The target was the sugar-specific transcriptional regulator TrmB from Halobacteria.

Target sequence: MSLSTTQPTATATDAARDVPATLQSPRTKLVYLYLAQGEASVDALQADLDISKITLYPILQTLAGHGLVERADGETFRCC

Starting antibody Fv, numbered sequentially along each chain: VH: EVQLVESGGGLVKPGGSLKLSCTASGFTFSKSDMSWVRQTPEKRLEWVAFIAGKENPTYYPDTVKGRFTISRDNAENTLYLQMSSLKSEDTAIYYCARFDKKPFEYWGLGTTLTVSS VL: DIQMTQSPSSLSASLGGRVTITCKASQDISRDVAWYQHKPGKGPRLLIHYASKLLPGIPSRFSGSGSGRDYSFSISNLEPEDVATYYCLQYDFGASFGAGTKLELK

Here is the predicted structure of the unmutated complex.
């Protein structure tokens, strides 16, 4: 039996299926929902959401680590 | 009057562990994003840990990831840095710092960690 | 990772004079640059944020400027209290400090 049974369709390790745990932080939820509407730069996230870039950095890293967002270029992010 | 007071520094052998504390007053600690920043003997400043106001998310640079754990006790207005597997490169003055709208506007006085044989 | 290359590493200047310290970023950044003064036994003191905005209570003889990759910090009319180490910080993405500039008076 394989790693694929962990797997692909039902596992809690799928980052999209882990969204509720990620959504416990209001600011992390807000960033994710904003990016769900379209890709945005870090500058746009800061301006529109009133979250400093130093705080956005770990938020975006957390979302990316869960597979919920990805970097489109050096400073632009989008939902997976 | 914002105050941040670090404590818990000392002399530790390589491979050892130490836990730093930072007590905070003069602001709503539970809603504030907090960091640890260290100054090496070469006088370089390094951002080494971050924790959000509600204890999520956290961040660590690769140099300390897996060895350092930032945490907070909002009831006691206290920030912590648990350090393990310490290396000589971790020798530094460790500062507790608050980042809000302005970058690291408030700092403590620092507590010194020395890692040597 | 954004690196900030700060120069010079040290400098010595006369009372009443002027000095300039520079930081060059490894990529273009959005003017999210801060400057700190650090004296032994104290925490760093934030002087300037957003490249050029002085914090309340900071004397106007401190100034900052720059855009893109190139940022400068100047102190005019140097006073004895200005003896310190100065650091730039980028906070455009993550946080990275320059290596510091030690300022001494002649």
């Amino acid at each position: 039996m394989s790693l694929s049974t962990t797997q692909p369709t039902a596992t809690a390790t799928d980052a999209a299926r882990d969204v509720p745990a990620t959504l416990q932080s209001p600011r992390t939820k807000l960033v994710y929902l904003y990016l769900a509407q379209g890709e945005a730069s870090v500058d746009a996230l800061q301006a529109d959401l009133d979250i400093s870039k130093i705080t956005l950095y770990p938020i975006l890293q957390t979302l990316a680590g869960h597979g919920l967002v990805e970097r489109a270029d050096g400073e632009t992010f989008r939902c997976c | 009057e914002v105050q941040l007071v670090e404590s818990g520094g000392g002399l530790v052998k390589p491979g050892g562990s130490l836990k730093l504390s930072c007590t905070a007053s003069g602001f709503t600690f539970s809603k504030s994003d907090m960091s640890w920043v260290r100054q090496t003997p070469e006088k370089r400043l390094e951002w080494v840990a971050f924790i959000a106001g509600k204890e999520n998310p956290t961040y660590y640079p690769d140099t300390v990831k897996g060895r350092f754990t930032i945490s907070r006790d909002n009831a006691e207005n206290t920030l912590y840095l648990q350090m393990s597997s310490l290396k000589s490169e971790d020798t530094a003055i460790y500062y507790c710092a608050r980042f809000d709208k302005k970058p690291f506007e408030y700092w403590g006085l620092g507590t010194t960690l020395t890692v040597s044989s | 990772d954004i690196q900030m290359t700060q120069s010079p590493s040290s400098l010595s200047a006369s009372l009443g004079g002027r000095v300039t310290i520079t930081c060059k970023a490894s990529q273009d950044i959005s003017r999210d640059v801060a400057w700190y003064q650090h004296k032994p036994g104290k925490g760093p003191r934030l002087l300037i944020h957003y490249a050029s905005k002085l914090l309340p209570g900071i004397p106007s003889r401190f100034s900052g400027s720059g855009s893109g990759r190139d940022y400068s910090f100047s102190i005019s009319n140097l006073e004895p209290e200005d003896v310190a180490t100065y650091y730039c910080l980028q906070y455009d993405f993550g946080a990275s400090f320059g290596a510091g500039t030690k300022l001494e008076l002649k």

Every structure here was predicted, and every binding outcome was inferred from those predictions rather than measured.

The first mutant carried light-chain A95P in CDR-L3, where alanine had only grazed the target's Ile54. The edit was predicted to be deleterious, and the starting design remained the parent. The model found no reliable binding pose, perhaps because proline restricted the backbone of the loop.

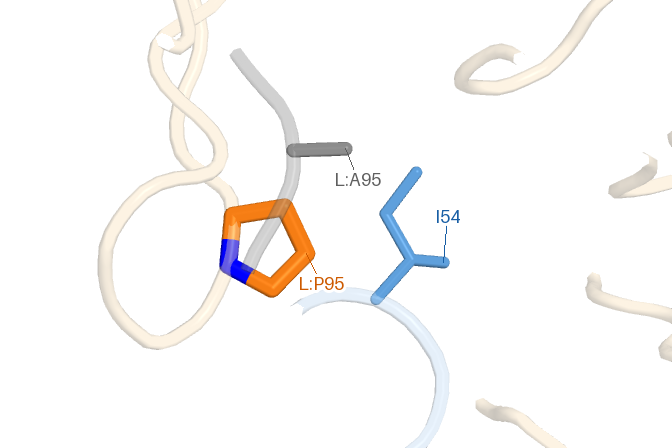
Light-chain A95P is shown beside target Ile54, with the old side chain gray, the new one orange and the target blue. Throughout, dashed lines are the polar contacts of just the one model drawn; the text counts only contacts that most of the models share.

In the same loop, light-chain F93W replaced a phenylalanine that lay against the target's Val42, Tyr57 and Phe77. Predicted affinity was much higher, and this mutant became the parent. Tryptophan kept those partners and also reached target Leu60, while heavy-chain Asn56 gained a backbone hydrogen bond to target Ser25. In this background, the larger ring may have filled the hydrophobic patch better and helped the rest of the interface settle.

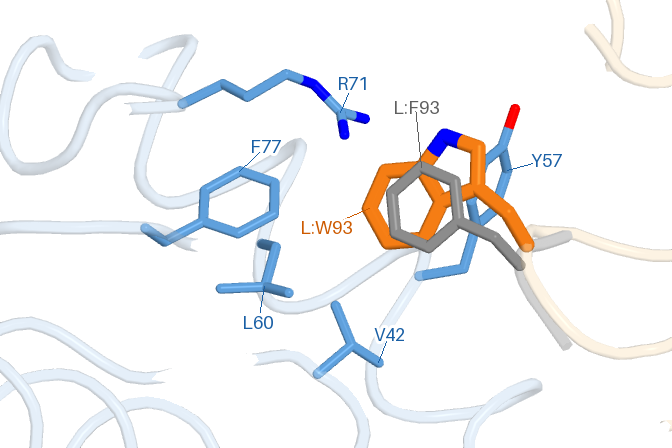
Light-chain F93W is shown with target Val42, Tyr57, Leu60, Arg71 and Phe77.

Next came heavy-chain N56S and P57I in CDR-H2. Asn56 had made that backbone hydrogen bond, and Pro57 had rested on target Pro58 and Ile59. The pair outperformed the parent in silico and was carried forward. Ser56 made no lasting contact, but Ile57 kept proline's partners and added target Ser25, and heavy-chain Glu55 settled against target Ser25, Pro26 and Arg27. Exchanging proline for a hydrophobic residue with a freer backbone may have improved the loop's fit, although neither edit was tested alone.

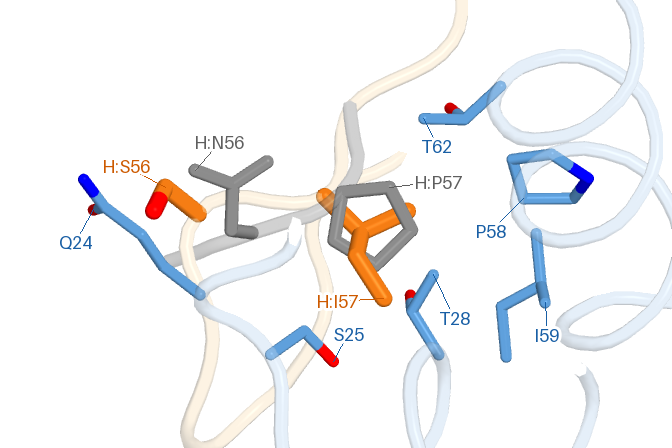
Heavy-chain N56S and P57I appear with target Gln24, Ser25, Thr28, Pro58, Ile59 and Thr62.

Heavy-chain A52I enlarged a CDR-H2 alanine that had just brushed target Arg27. By the model, this mutant was far less likely to bind, and it was dropped. Ile52 reached target Ile59, but the pose shifted. Despite new contacts elsewhere, heavy-chain Trp47 lost target Tyr57 and heavy-chain Phe50 lost target Pro58. Isoleucine branches close to the backbone, a shape that may have been hard to accommodate here.

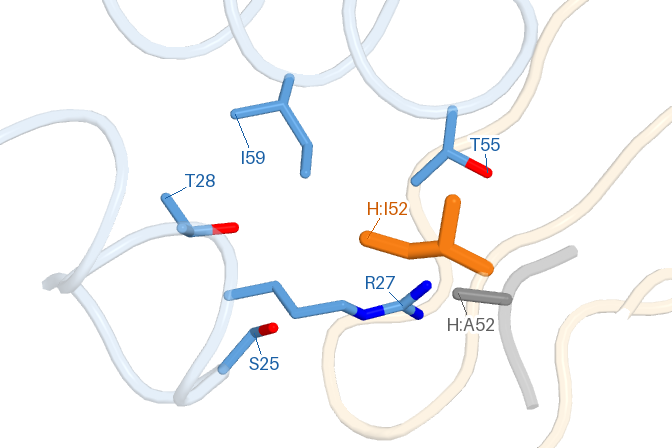
Heavy-chain A52I is drawn with target Ser25, Arg27, Thr28, Thr55 and Ile59.

Another mutant combined heavy-chain D33Y and Y59R. Asp33, in CDR-H1, had formed a salt bridge with target Arg27 and a hydrogen bond to Thr55, while Tyr59, in CDR-H2, had leaned on target Tyr57 and Pro58. The edits were expected to hurt badly and were not kept. No dependable pose emerged. Removing a charge pair and an aromatic contact together could explain that, but their shares could not be separated.

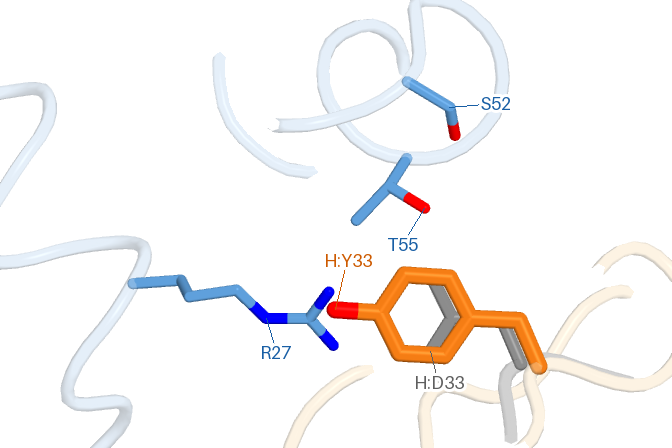
Heavy-chain D33Y is overlaid on the parent's pose with target Arg27, Ser52 and Thr55.

Heavy-chain Y59H changed the same tyrosine, alongside light-chain G94Q at a CDR-L3 glycine that had lightly touched target Ile54 and Tyr57. This mutant underperformed by a wide margin in silico and was set aside. His59 retained only target Pro58, and Gln94 merely grazed Ile54. Heavy-chain Trp47 also lost target Tyr57, suggesting that the packing around that ring had been disturbed.

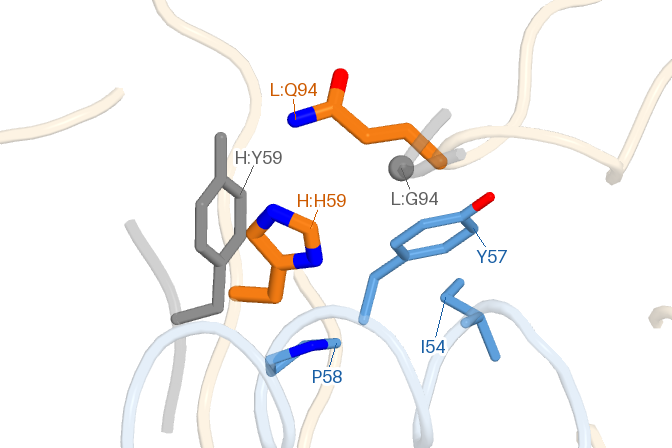
Heavy-chain Y59H and light-chain G94Q appear with target Ile54, Tyr57 and Pro58.

Light-chain G94M altered that glycine together with heavy-chain T58L, at a CDR-H2 threonine in marginal contact with target Pro58. Predicted affinity fell sharply, so the parent stood. The model could not place the antibody with confidence. Methionine may have crowded the space near target Tyr57, though the leucine could also have contributed.

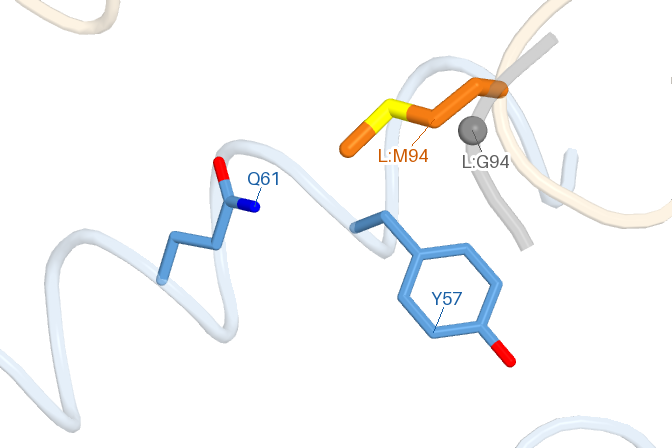
Light-chain G94M is shown with target Tyr57 and Gln61.

Light-chain G94D was then paired with heavy-chain F50N, which replaced a CDR-H2 ring lying across target Thr55 and Pro58. The combination was predicted to be strongly deleterious and was discarded. Asn50 touched target Ile54 instead, Asp94 found no steady partner, and heavy-chain Trp47 again lost target Tyr57. Small polar side chains were probably a poor match for this largely nonpolar surface.

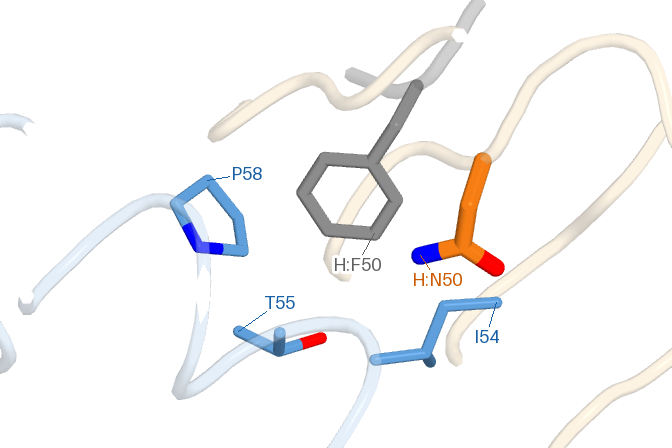
Heavy-chain F50N is drawn with target Ile54, Thr55 and Pro58.

Light-chain G94H changed only the glycine beside target Ile54 and Tyr57. The model rated binding much less likely, and glycine stayed. His94 barely reached target Tyr57, heavy-chain Trp47 lost that residue, and CDR-H2 lost contacts with target Ser25 and Pro26. An edit here was thus enough to disturb the interface, suggesting a need for glycine's small size or backbone freedom.

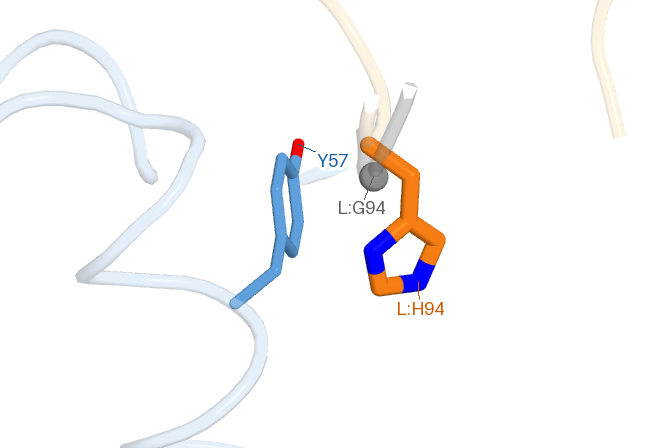
Light-chain G94H appears beside target Tyr57.

Heavy-chain I57G removed the side chain that had nestled against target Ser25, Pro58 and Ile59. It was expected to hurt greatly, and the parent was retained. No convincing pose remained, plausibly because glycine both gave up hydrophobic contact and loosened CDR-H2.

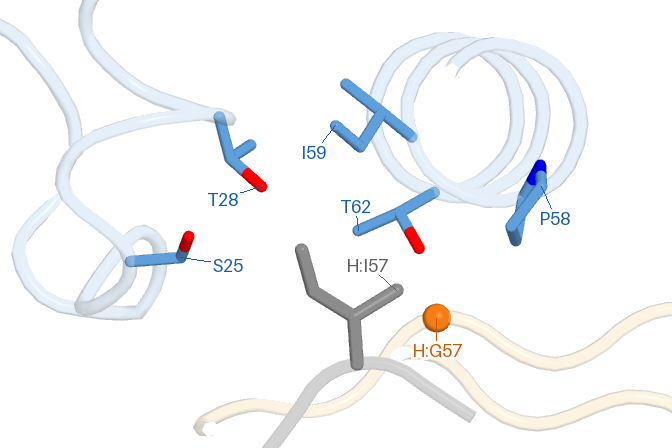
Heavy-chain I57G is shown with target Ser25, Thr28, Pro58, Ile59 and Thr62.

Heavy-chain I57N replaced the same isoleucine, accompanied by heavy-chain F104L at a CDR-H3 ring that had skimmed target Ile54. In silico, the mutant fell far short of the parent and went no further. Its placement on the target was uncertain. A polar amide probably substituted poorly for isoleucine, but the effect of F104L was not isolated.

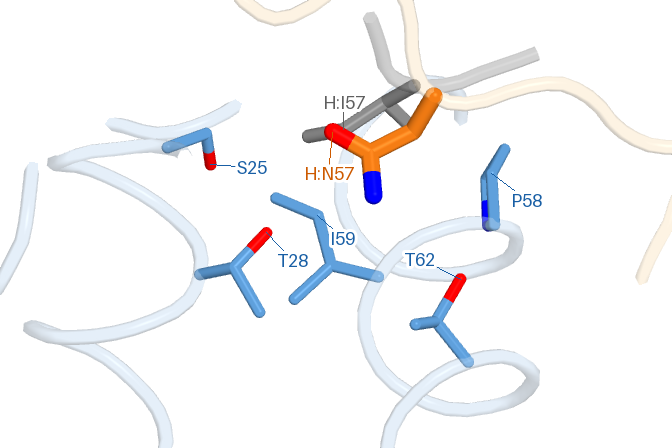
Heavy-chain I57N is drawn with target Ser25, Thr28, Pro58, Ile59 and Thr62.

The next mutant joined heavy-chain A52L, at the alanine near target Arg27, with light-chain W93Y. In this parent, Trp93 had contacted target Val42, Tyr57, Leu60, Arg71 and Phe77. Predicted affinity was far lower, and neither edit was kept. Without a reliable pose, the cause was unclear: tyrosine's hydroxyl might have suited the hydrophobic patch poorly, or the edits might have been unfavorable in combination.

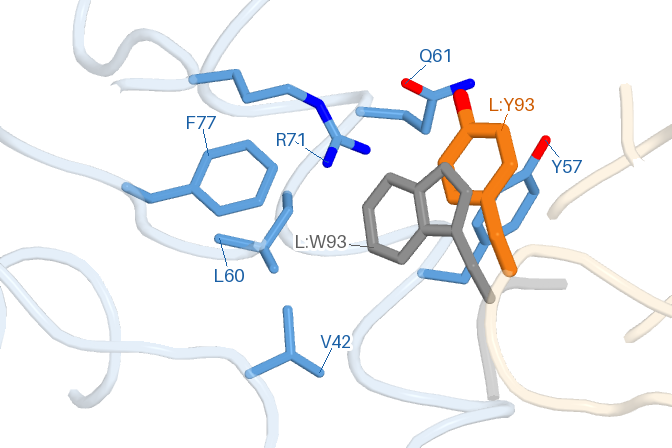
Light-chain W93Y is overlaid on the parent's pose with target Val42, Tyr57, Leu60, Gln61, Arg71 and Phe77.

Light-chain W93F returned that broadly contacting tryptophan to the original phenylalanine. The reversal was predicted to be neutral, and the parent kept Trp93. Phe93 held target Val42, Tyr57 and Phe77 but gave up Leu60 and Arg71. The contacts did not explain why tryptophan's earlier advantage had vanished; perhaps the intervening CDR-H2 edits made its extra reach less important.

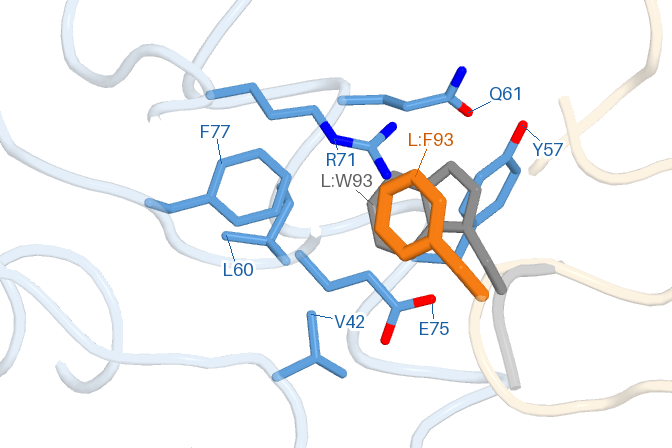
Light-chain W93F appears with target Val42, Tyr57, Leu60, Gln61, Arg71, Glu75 and Phe77.

Light-chain W93I put an aliphatic side chain on the same patch. This mutant underperformed in silico, leaving the parent in place. Ile93 touched target Tyr57 and Glu75 but missed Val42 and Phe77, which phenylalanine and tryptophan had both reached. A broad hydrophobic ring seemed better able to span the site.

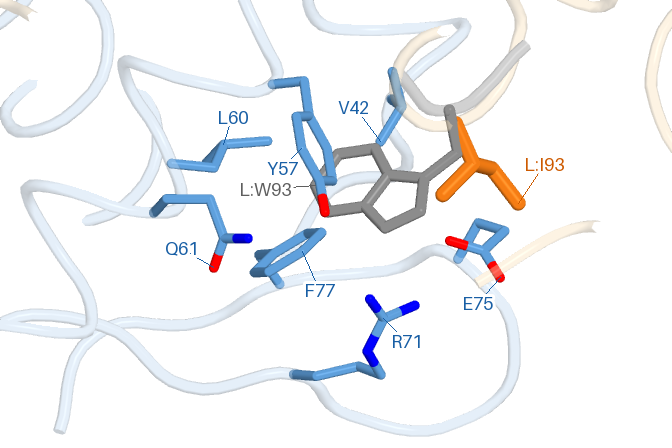
Light-chain W93I is shown with target Val42, Tyr57, Leu60, Gln61, Arg71, Glu75 and Phe77.

In CDR-H3, heavy-chain F99E placed an acid where phenylalanine had pressed against target Ser52 and Ile54. The edit was predicted to be beneficial, giving a new parent. Glu99 still contacted target Ile54 and added hydrogen bonds to Ser52 and Thr55. Light-chain Tyr91 also gained target Ile54, although light-chain Asp1 lost a hydrogen bond to target Tyr57. Glutamate likely suited this mixed surface because its carbon stem could pack while its carboxylate accepted bonds from the hydroxyls.

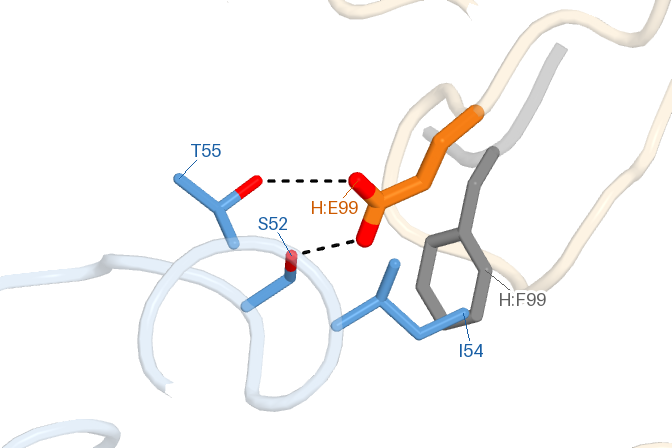
Heavy-chain F99E is drawn with target Ser52, Ile54 and Thr55.

Heavy-chain A52L and T58K changed residues that had only brushed target Arg27 and Pro58, respectively. Predicted affinity was essentially unchanged, and the edits were not adopted. Leu52 lightly touched target Ser25, Arg27, Thr28 and Thr55, while Lys58 grazed target Thr62. Leucine's acceptance in this background suggested that isoleucine's trouble at heavy-chain position 52 had involved shape more than size.

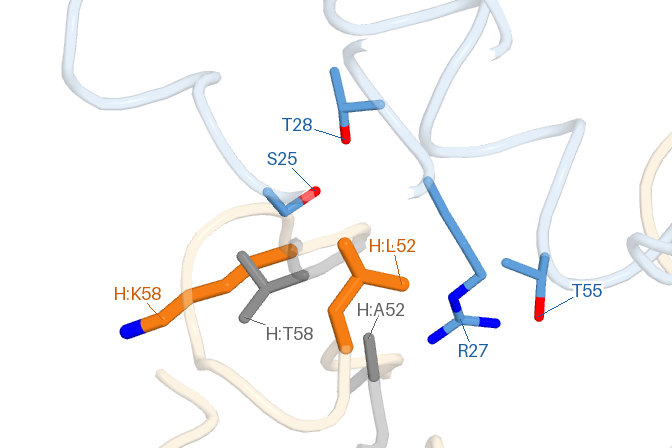
Heavy-chain A52L and T58K appear with target Ser25, Arg27, Thr28 and Thr55.

The best design overall carried light-chain F93W and heavy-chain N56S, P57I and F99E. It far outperformed the start in silico, with a confidently predicted interface.

Final design: VH: EVQLVESGGGLVKPGGSLKLSCTASGFTFSKSDMSWVRQTPEKRLEWVAFIAGKESITYYPDTVKGRFTISRDNAENTLYLQMSSLKSEDTAIYYCAREDKKPFEYWGLGTTLTVSS VL: DIQMTQSPSSLSASLGGRVTITCKASQDISRDVAWYQHKPGKGPRLLIHYASKLLPGIPSRFSGSGSGRDYSFSISNLEPEDVATYYCLQYDWGASFGAGTKLELK

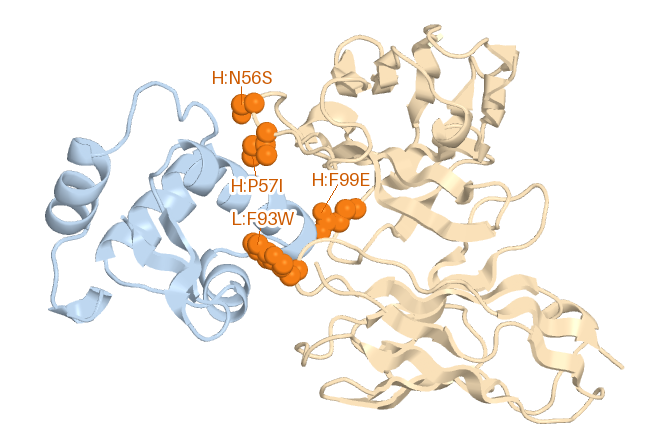
The whole final complex shows the target in pale blue and the antibody in pale orange, with side chains that differ from the start as orange spheres.

Taken together, the predictions favored hydrophobic cover for the target helix bearing Ile54, Tyr57, Pro58 and Ile59. Heavy-chain Trp47, Phe50, Tyr59 and Phe104 and light-chain Tyr91 supplied aromatic surface, and heavy-chain position 57 did best with nonpolar isoleucine. At light-chain position 93, they favored tryptophan, or phenylalanine once CDR-H2 had changed, against target Val42, Tyr57 and Phe77.

Around that core, the favored design matched polar groups: heavy-chain Glu99 met target Ser52 and Thr55, and heavy-chain Asp33 met target Arg27 and Thr55. Modelled salt bridges also linked light-chain Asp32 and Asp92 to target Lys53, and heavy-chain Lys101 to target Asp50, though no edit tested them.

In the light chain, the predictions argued against isoleucine at 93, replacing Gly94, and proline at 95. In the heavy chain, they argued against isoleucine at 52 and glycine at 57 and, on the weaker evidence of paired edits, against asparagine at 57 or giving up Asp33, Phe50 or Tyr59.